# Mutations in a minibinder against a SnoaL-like domain-containing protein

The target was a SnoaL-like domain-containing protein from Pseudomonadota.

Target sequence: MSDIEANKAVARRYMRAVEEGDVETIEALQHPDCQWWILGHGDMSRADFIASVKGGLLSAQKRTAEVIAITAEGDRVAVEVRGEMVFPDRVYRNDYHNLLIIRDGQIVSGKEYMDTRAVAEAFSAGESGQ

Starting binder sequence: KFSEEEKKEILLYAYKHGAQKLLDFLIKLGLNPKNVPRVKETLKKYPPYPRFIFIIMDIVYNQ

In silico complex, binder last:
């Protein structure tokens, strides 16, 4: 398997783990020094990112993370994902474009891009017309 | 330790009332004092997007 195909496989495995709620794999695929940037939040440490993923997975009744496309060049992997999370009182849907830097089978940094309006509509206090 | 019902209440409270009231609500429900600094840090550090809510829920589920 080429280095590019191996990097794509890591990204695909990561997204599968997100959909399945496999926190152990999510943690294992991230280099100890992994750093995240999230559109609308800014920089997020590995520990905070993992805590946020765990909390979201624990709070959701159902989730999907459908990989639509993967493009890679060297250690850079761009993943188009269609996501859904079902909560007790609402459904959150979004389209993500994540840029992952993958080295030696691990994610060493990630950027997460999505529709921030969809986030605000799903999670803003009192604004969704409850 | 929070019950499953309390965990759902906390999640819904966070959505409805935002970050500013959430710490007081958690303390009222029995948030362990050892977790108060982490909750305060989270509420100050992140904007009112779901990331702070989910970090809080991780604390709640692991208390």
């Amino acid at each position: 398997m080429s280095d590019i195909e191996a990097n794509k496989a890591v990204a695909r495995r990561y997204m599968r783990a997100v959909e399945e709620g496999d926190v152990e794999t999510i943690e294992a695929l991230q280099h100890p020094d992994c750093q995240w940037w999230i559109l609308g939040h800014g920089d997020m440490s590995r520990a905070d990112f993992i805590a946020s993923v765990k909390g979201g997975l624990l709070s959701a009744q159902k989730r999907t993370a459908e990989v639509i496309a993967i493009t890679a060049e060297g250690d850079r992997v761009a993943v188009e994902v269609r996501g859904e999370m079902v909560f007790p009182d609402r459904v959150y849907r979004n389209d993500y474009h994540n840029l992952l830097i993958i080295r030696d089978g691990q994610i060493v940094s990630g950027k997460e891009y999505m529709d921030t309006r969809a986030v605000a509509e799903a999670f803003s206090a009192g604004e969704s017309g409850q | 330790k929070f019950s499953e019902e309390e965990k759902k209440e906390i999640l819904l409270y966070a959505y409805k009332h935002g970050a500013q009231k959430l710490l007081d609500f958690l303390i009222k429900l029995g948030l362990n004092p050892k977790n108060v600094p982490r909750v305060k840090e989270t509420l100050k550090k992140y904007p009112p997007y779901p990331r702070f809510i989910f970090i809080i829920m991780d604390i709640v589920y692991n208390q």

All structures and outcomes here came from computational prediction rather than measurement.

## Variant 1: T42I+R51A

Where T42I+R51A was made, the binder's predicted affinity climbed. In helix 4, binder R51 had rested against target H41 and M44, hydrogen-bonded to S52 and formed a salt bridge with E112. Alanine kept the packing but surrendered the polar bonds. In helix 3, binder I42 just brushed target D48, whereas threonine had made no steady contact. These contacts did not explain the gain. Both mutations were carried forward in the best design so far.

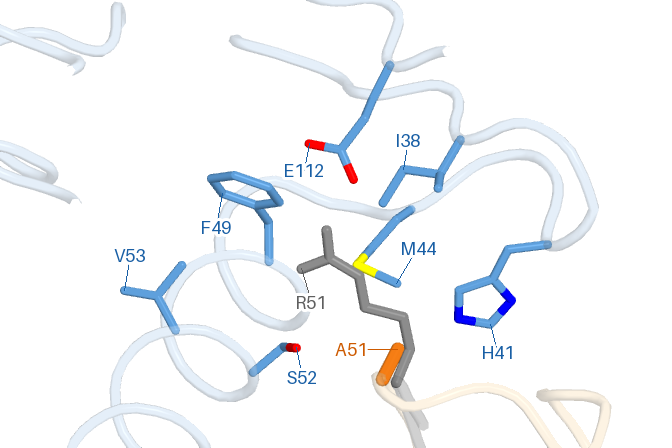
Binder R51A near target H41, M44, S52 and E112, with the old side chain gray, the new one orange and target residues blue. Dashes in these pictures mark polar contacts in a single prediction; the text goes by what most predictions agree on, which may be fewer bonds.

## Variant 2: L11E+H17F+K45H

The binder received L11E+H17F+K45H, and the predicted outcome for binding was a steep decline. No reliable complex could be modelled. Previously, binder L11 in helix 1 had lain against target S59 and P88, binder H17 had grazed target A125, and binder K45 had paired with target D48. Glutamate put a charge at a packing position, and mostly neutral histidine is a poor salt-bridge partner, so either could have contributed.

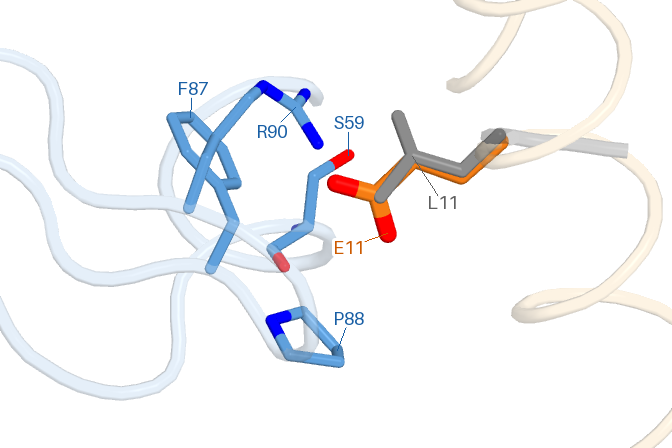
Binder L11E beside target S59, F87, P88 and R90.

## Variant 3: Y15L+A51R

The Y15L+A51R variant showed greatly reduced predicted binding, and its placement on the target was uncertain. Binder Y15 had packed against target R90 and F123, and binder A51 against target H41 and M44. Since the starting design had accommodated arginine at 51, suspicion fell on leucine, which may have fitted the tyrosine's site poorly, although it was not tested alone.

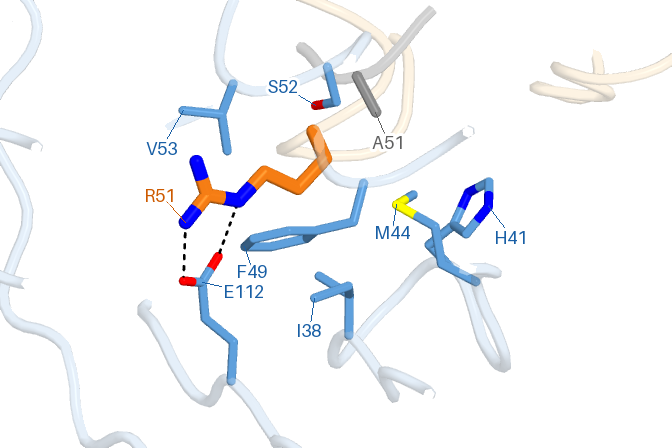
Binder A51R among target H41, M44, S52 and E112.

## Variant 4: Y15W+R38G+P50V

With Y15W+R38G+P50V, predicted affinity fell sharply, leaving no dependable bound structure. Tryptophan may have been too bulky for the place binder Y15 held against target R90 and F123. Glycine removed the helix 3 side chain that had formed a salt bridge with target D48. Valine replaced binder P50, whose rigid ring had met target V119 and F123 at the start of helix 4. Any of these could have mattered.

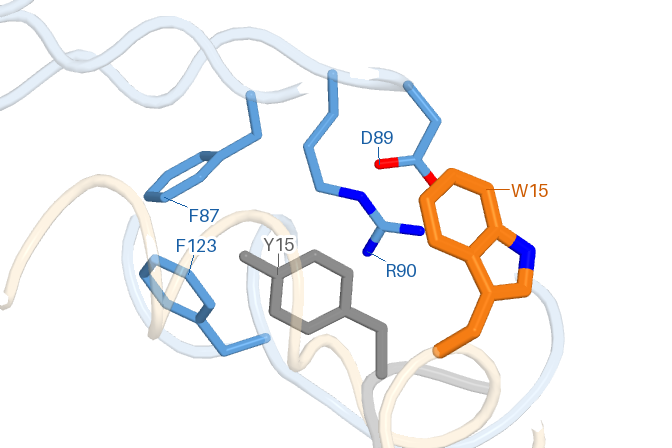
Binder Y15W, overlaid on the earlier pose, with target F87, D89, R90 and F123.

## Variant 5: R38L+A51G

The mutations R38L+A51G were made, and the result was a large drop in predicted binding. The model could not settle on a complex. Leucine could not reproduce the charge pairing of binder R38 with target D48, and glycine at binder 51 lacked the methyl group that had touched target H41 and M44. Glycine's flexibility may also have loosened helix 4.

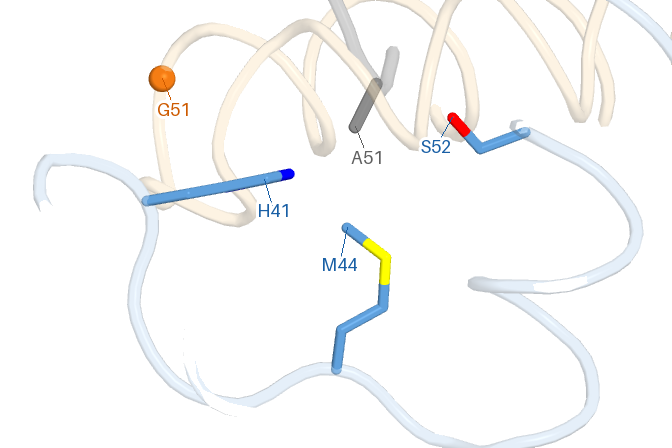
Binder A51G, overlaid on the earlier pose, with target H41, M44 and S52.

## Variant 6: L11D+R38S

The L11D+R38S variant was predicted to bind far more weakly, with no trustworthy docked arrangement. A short acid replaced the binder leucine beside target S59 and P88, while serine removed the positive charge facing target D48. Both mutations made the binder more negative, which plausibly suited this acidic target poorly.

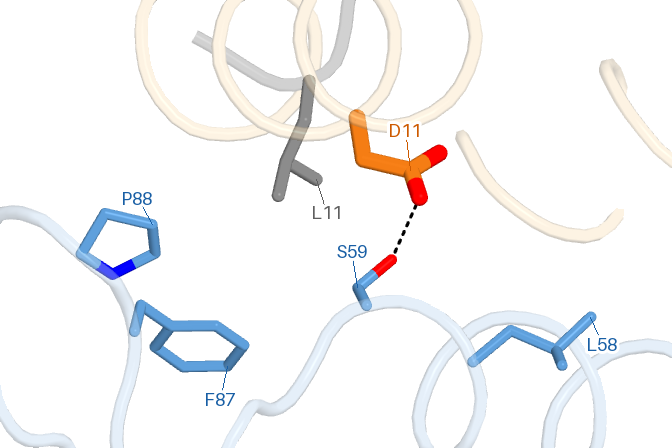
Binder L11D beside target L58, S59, F87 and P88.

## Variant 7: A51R+F52V

Where A51R+F52V was introduced, predicted affinity rose. Alanine had reached only target H41 and M44, but binder R51 also packed against target I38, F49 and S52. It made a backbone hydrogen bond with target H41 and regained its bonds to S52 and E112. Binder V52 lightly touched target H41, where phenylalanine had had no lasting contact.

Elsewhere, binder F54 gained target S59, binder I55 exchanged target A51 for M44, and binder L11 lost target P88. Fuller occupation of the pocket around target M44 probably helped, though valine's share could not be separated. This became the best design so far.

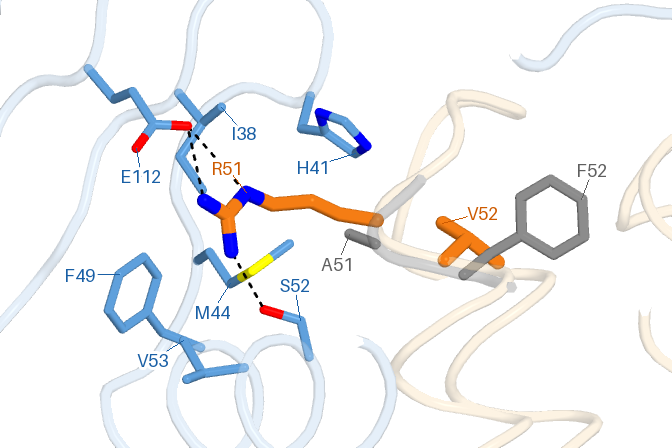
Binder A51R+F52V with target I38, H41, M44, F49, S52 and E112.

## Variant 8: P47D+Y49L+F54Y

The binder was given P47D+Y49L+F54Y, and predicted binding declined severely. No convincing complex emerged. In the binder's loop, P47 had touched target H41, and Y49 had covered target G40 and H41. Binder F54 had nestled among target S52, G55, G56, S59, F87 and F123. An added hydroxyl may have been hard to bury in that snug site, or losing proline may have relaxed the loop.

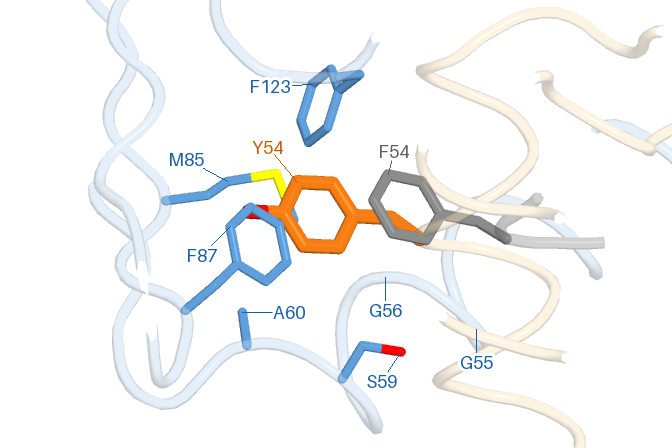
Binder F54Y, overlaid on the earlier pose, with target G55, G56, S59, F87 and F123.

## Variant 9: Y15R+R51E

The Y15R+R51E variant showed reduced predicted binding. Binder R15 formed a salt bridge with target D89, but sat near the positive R90 and lost tyrosine's packing and the backbone hydrogen bond to target A125. Binder E51 still touched target I38, M44 and S52, yet now faced E112 with a like charge. Repulsion at either site may have outweighed the new salt bridge.

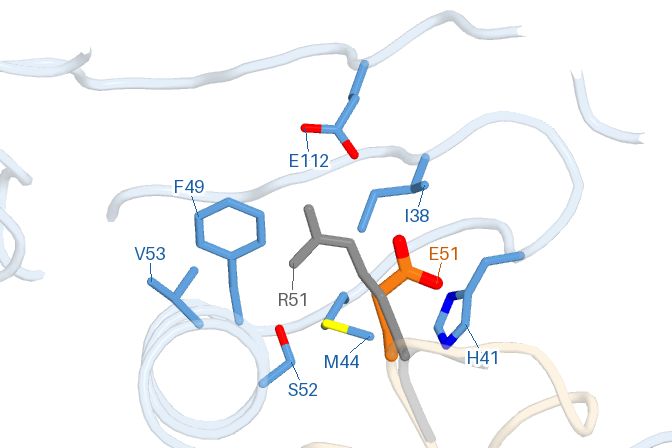
Binder R51E among target I38, M44, S52 and E112.

## Variant 10: Y49F+M57L

With Y49F+M57L, predicted affinity decreased. Lacking the hydroxyl, binder F49 kept target H41 but lost G40. Binder L57, like methionine before it, only skimmed target G55 and S59, and now also L58. Nearby, binder F54 lost target S59, while binder I55 regained target A51. The lost packing might account for the decline, but the contacts gave no firm explanation.

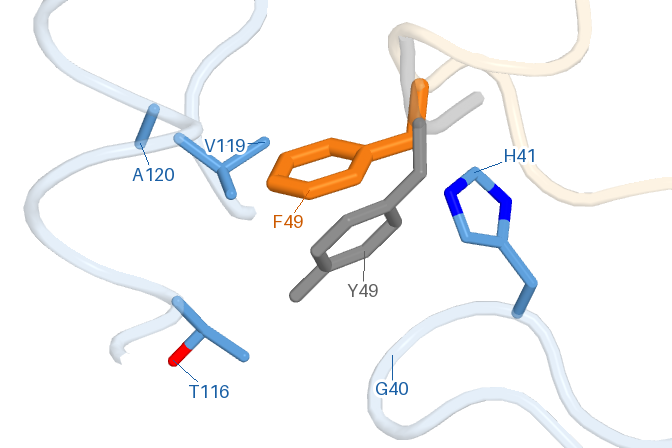
Binder Y49F near target G40, H41 and V119.

## Variant 11: Y15R+R51E+D58Y

The mutations Y15R+R51E+D58Y were made, and the computed outcome was a large loss of binding. Binder R15 packed against target F87, D89 and F123, but again lay near R90, as binder E51 did near target E112. Binder Y58 retained aspartate's packing on target A51 and K54 and added a hydrogen bond to K54. Only D58Y distinguished this variant from Y15R+R51E, so it appeared harmful in this background, perhaps because an acid better complemented the target's lysine.

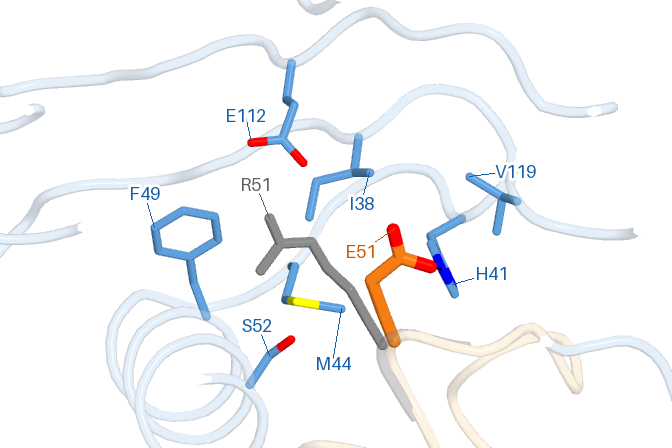
Binder R51E with target H41, M44, E112 and V119.

## Variant 12: P47Y+Y49I+R51K

The P47Y+Y49I+R51K variant showed much poorer predicted binding and could not be positioned reliably. The mutations altered both the binder loop over target G40 and H41 and the adjacent pocket residue. Lysine kept the charge of binder R51 but lacked its flat guanidinium group, so it may have fitted differently near target S52 and E112. A distorted loop was equally plausible.

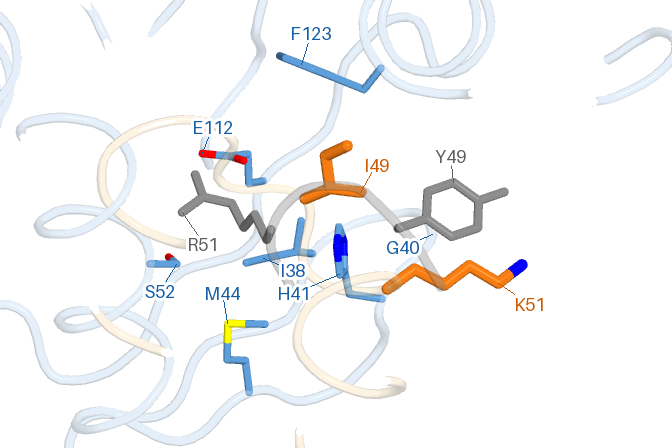
Binder Y49I+R51K, overlaid on the earlier pose, with target G40, H41, M44 and E112.

## Variant 13: L12N+Y46M+Y61W

Where L12N+Y46M+Y61W was made, predicted affinity plunged. Binder N12 scarcely reached target D89, against which leucine had packed. Binder M46 moved to target H41, giving up tyrosine's packing on M44 and D48 and its hydrogen bond to D48. Binder W61 stayed against target L58 but no longer bonded to its backbone. Backbone hydrogen bonds at binder Y15 and R51 also vanished. The pattern suggested that the tyrosine hydroxyls at binder 46 and 61 had helped align the interface.

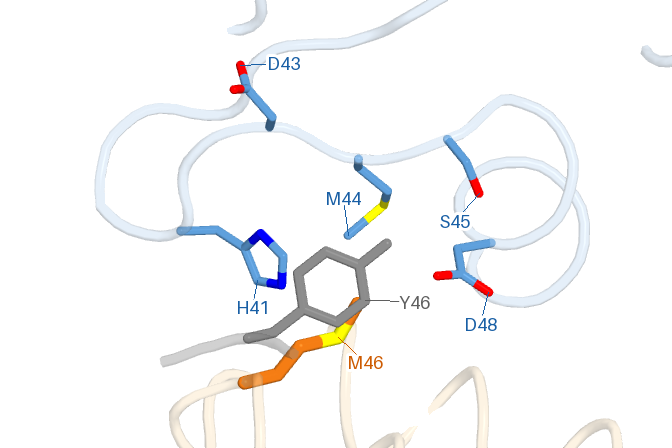
Binder Y46M near target H41, M44 and D48.

## Variant 14: Y15I+Y49L+R51M

The binder received Y15I+Y49L+R51M, and the predicted outcome for binding was an improvement. Binder I15 kept target R90 and F123 and added F87, though the backbone bond to A125 disappeared. Binder L49 preserved contact with target G40 and H41. Binder M51 filled the same pocket as arginine, among target I38, H41, M44, F49 and S52, with backbone hydrogen bonds to H41 and S52. Binder L12 also gained target P88.

The salt bridge to target E112 was therefore dispensable here. A flexible, uncharged chain plausibly suited this largely nonpolar pocket, but the credit belonged to the mutations jointly. This became the best design so far.

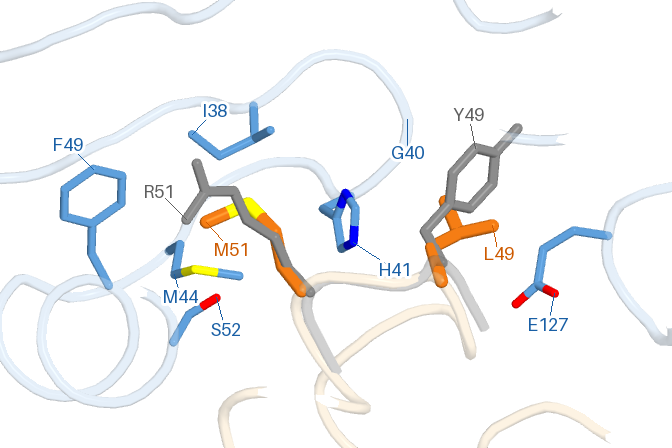
Binder Y49L+R51M with target I38, G40, H41, M44, F49 and S52.

## Variant 15: H17F+M51R

The H17F+M51R variant showed a large reduction in predicted binding and adopted a different orientation. Binder F17 packed against target H41, M44 and D48, although histidine had made no steady contact. Binder R51 left the pocket and paired with target E127. Because arginine had occupied that pocket in earlier designs, the new phenylalanine may have offered a competing hydrophobic surface.

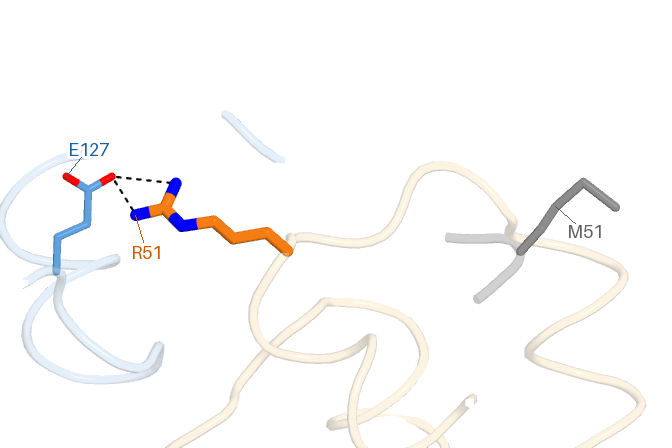
Binder M51R near target E127, with the earlier binder overlaid on the variant's pose.

## Variant 16: F54G+I55R

With F54G+I55R, predicted affinity dropped steeply, and no credible complex remained. Glycine removed the binder ring that had lain across target G55 and G56 and reached F87 and F123, probably leaving a cavity. Arginine placed a long, charged chain where binder I55 had fitted against target D48, A51 and S52. Any attraction to D48 was apparently insufficient.

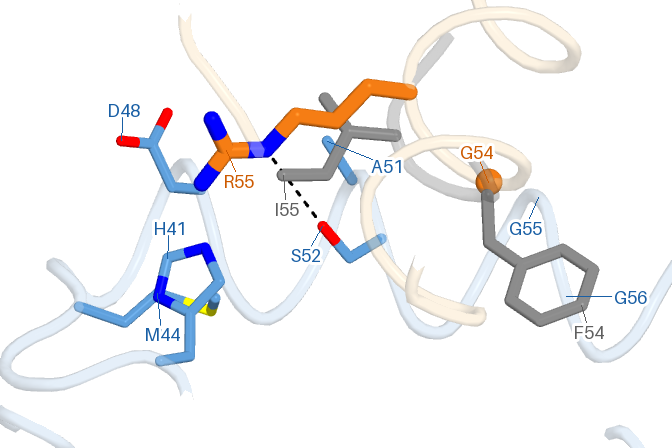
Binder F54G+I55R beside target D48, A51, S52, G55 and G56.

## Variant 17: G18F+R38Y+M51L

The mutations G18F+R38Y+M51L were made, and predicted binding suffered a major decline. The bound arrangement was unresolved. Phenylalanine added bulk at binder G18, a loop residue that had grazed target A125, and tyrosine removed the charge that binder R38 presented to target D48. Branched leucine may also have fitted the pocket less well than binder M51, but these effects could not be separated.

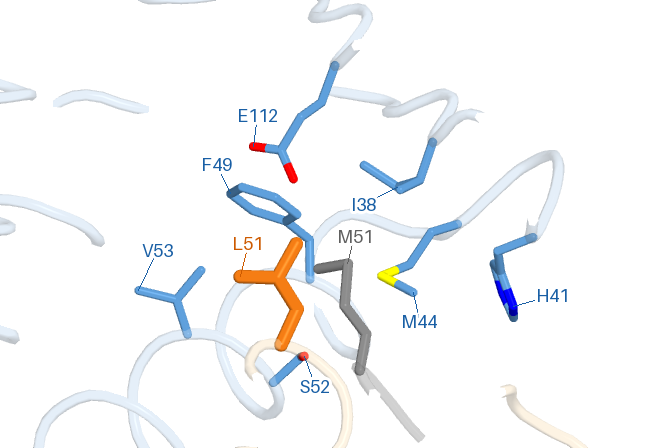
Binder M51L among target I38, H41, M44, F49 and S52.

## The final design

The best design overall was variant 14, which differed from the start by Y15I+T42I+Y49L+R51M+F52V. It was predicted to bind far better than the starting binder, with a confidently modelled interface.

Final binder sequence: KFSEEEKKEILLYAIKHGAQKLLDFLIKLGLNPKNVPRVKEILKKYPPLPMVIFIIMDIVYNQ

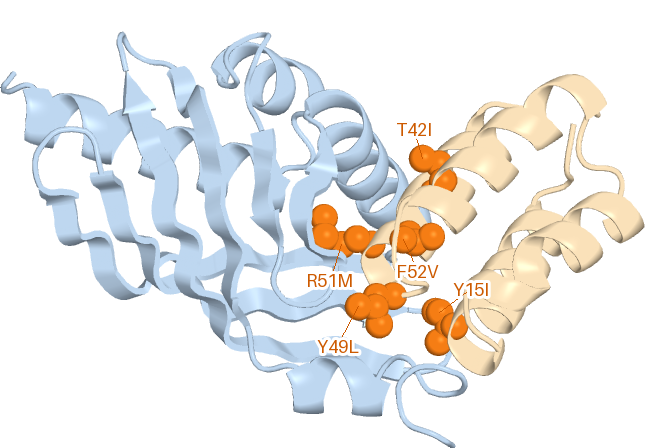
The whole final complex, with the target pale blue, the binder pale orange and side chains that differ from the start as orange spheres.

## What the target wanted from a binder

The predictions favored a nonpolar core on binder helix 4: P50 against target V119 and F123, phenylalanine at 54 over target G55 and G56, and isoleucine at 55 beside target A51. Binder position 51 did best with a long chain filling the pocket around target M44 and F49, namely methionine or, in some backgrounds, arginine, although alanine was tolerated. Hydrophobic binder residues at 11, 12 and 15 covered target S59 and the stretch from F87 to R90, while binder P47 and L49 covered target H41.

Around this core, the predictions favored binder tyrosines at 46 and 61 for hydrogen bonding, positive charges at 38 and 45 facing target D48, and aspartate at 58 beside target K54.

They disfavored variants with acids at binder 11 or 51, arginine at 15, phenylalanine at 17, glycine in the contacting helices, or replacements of R38 or F54. Because mutations always came in groups, these preferences applied most securely to the combinations tested.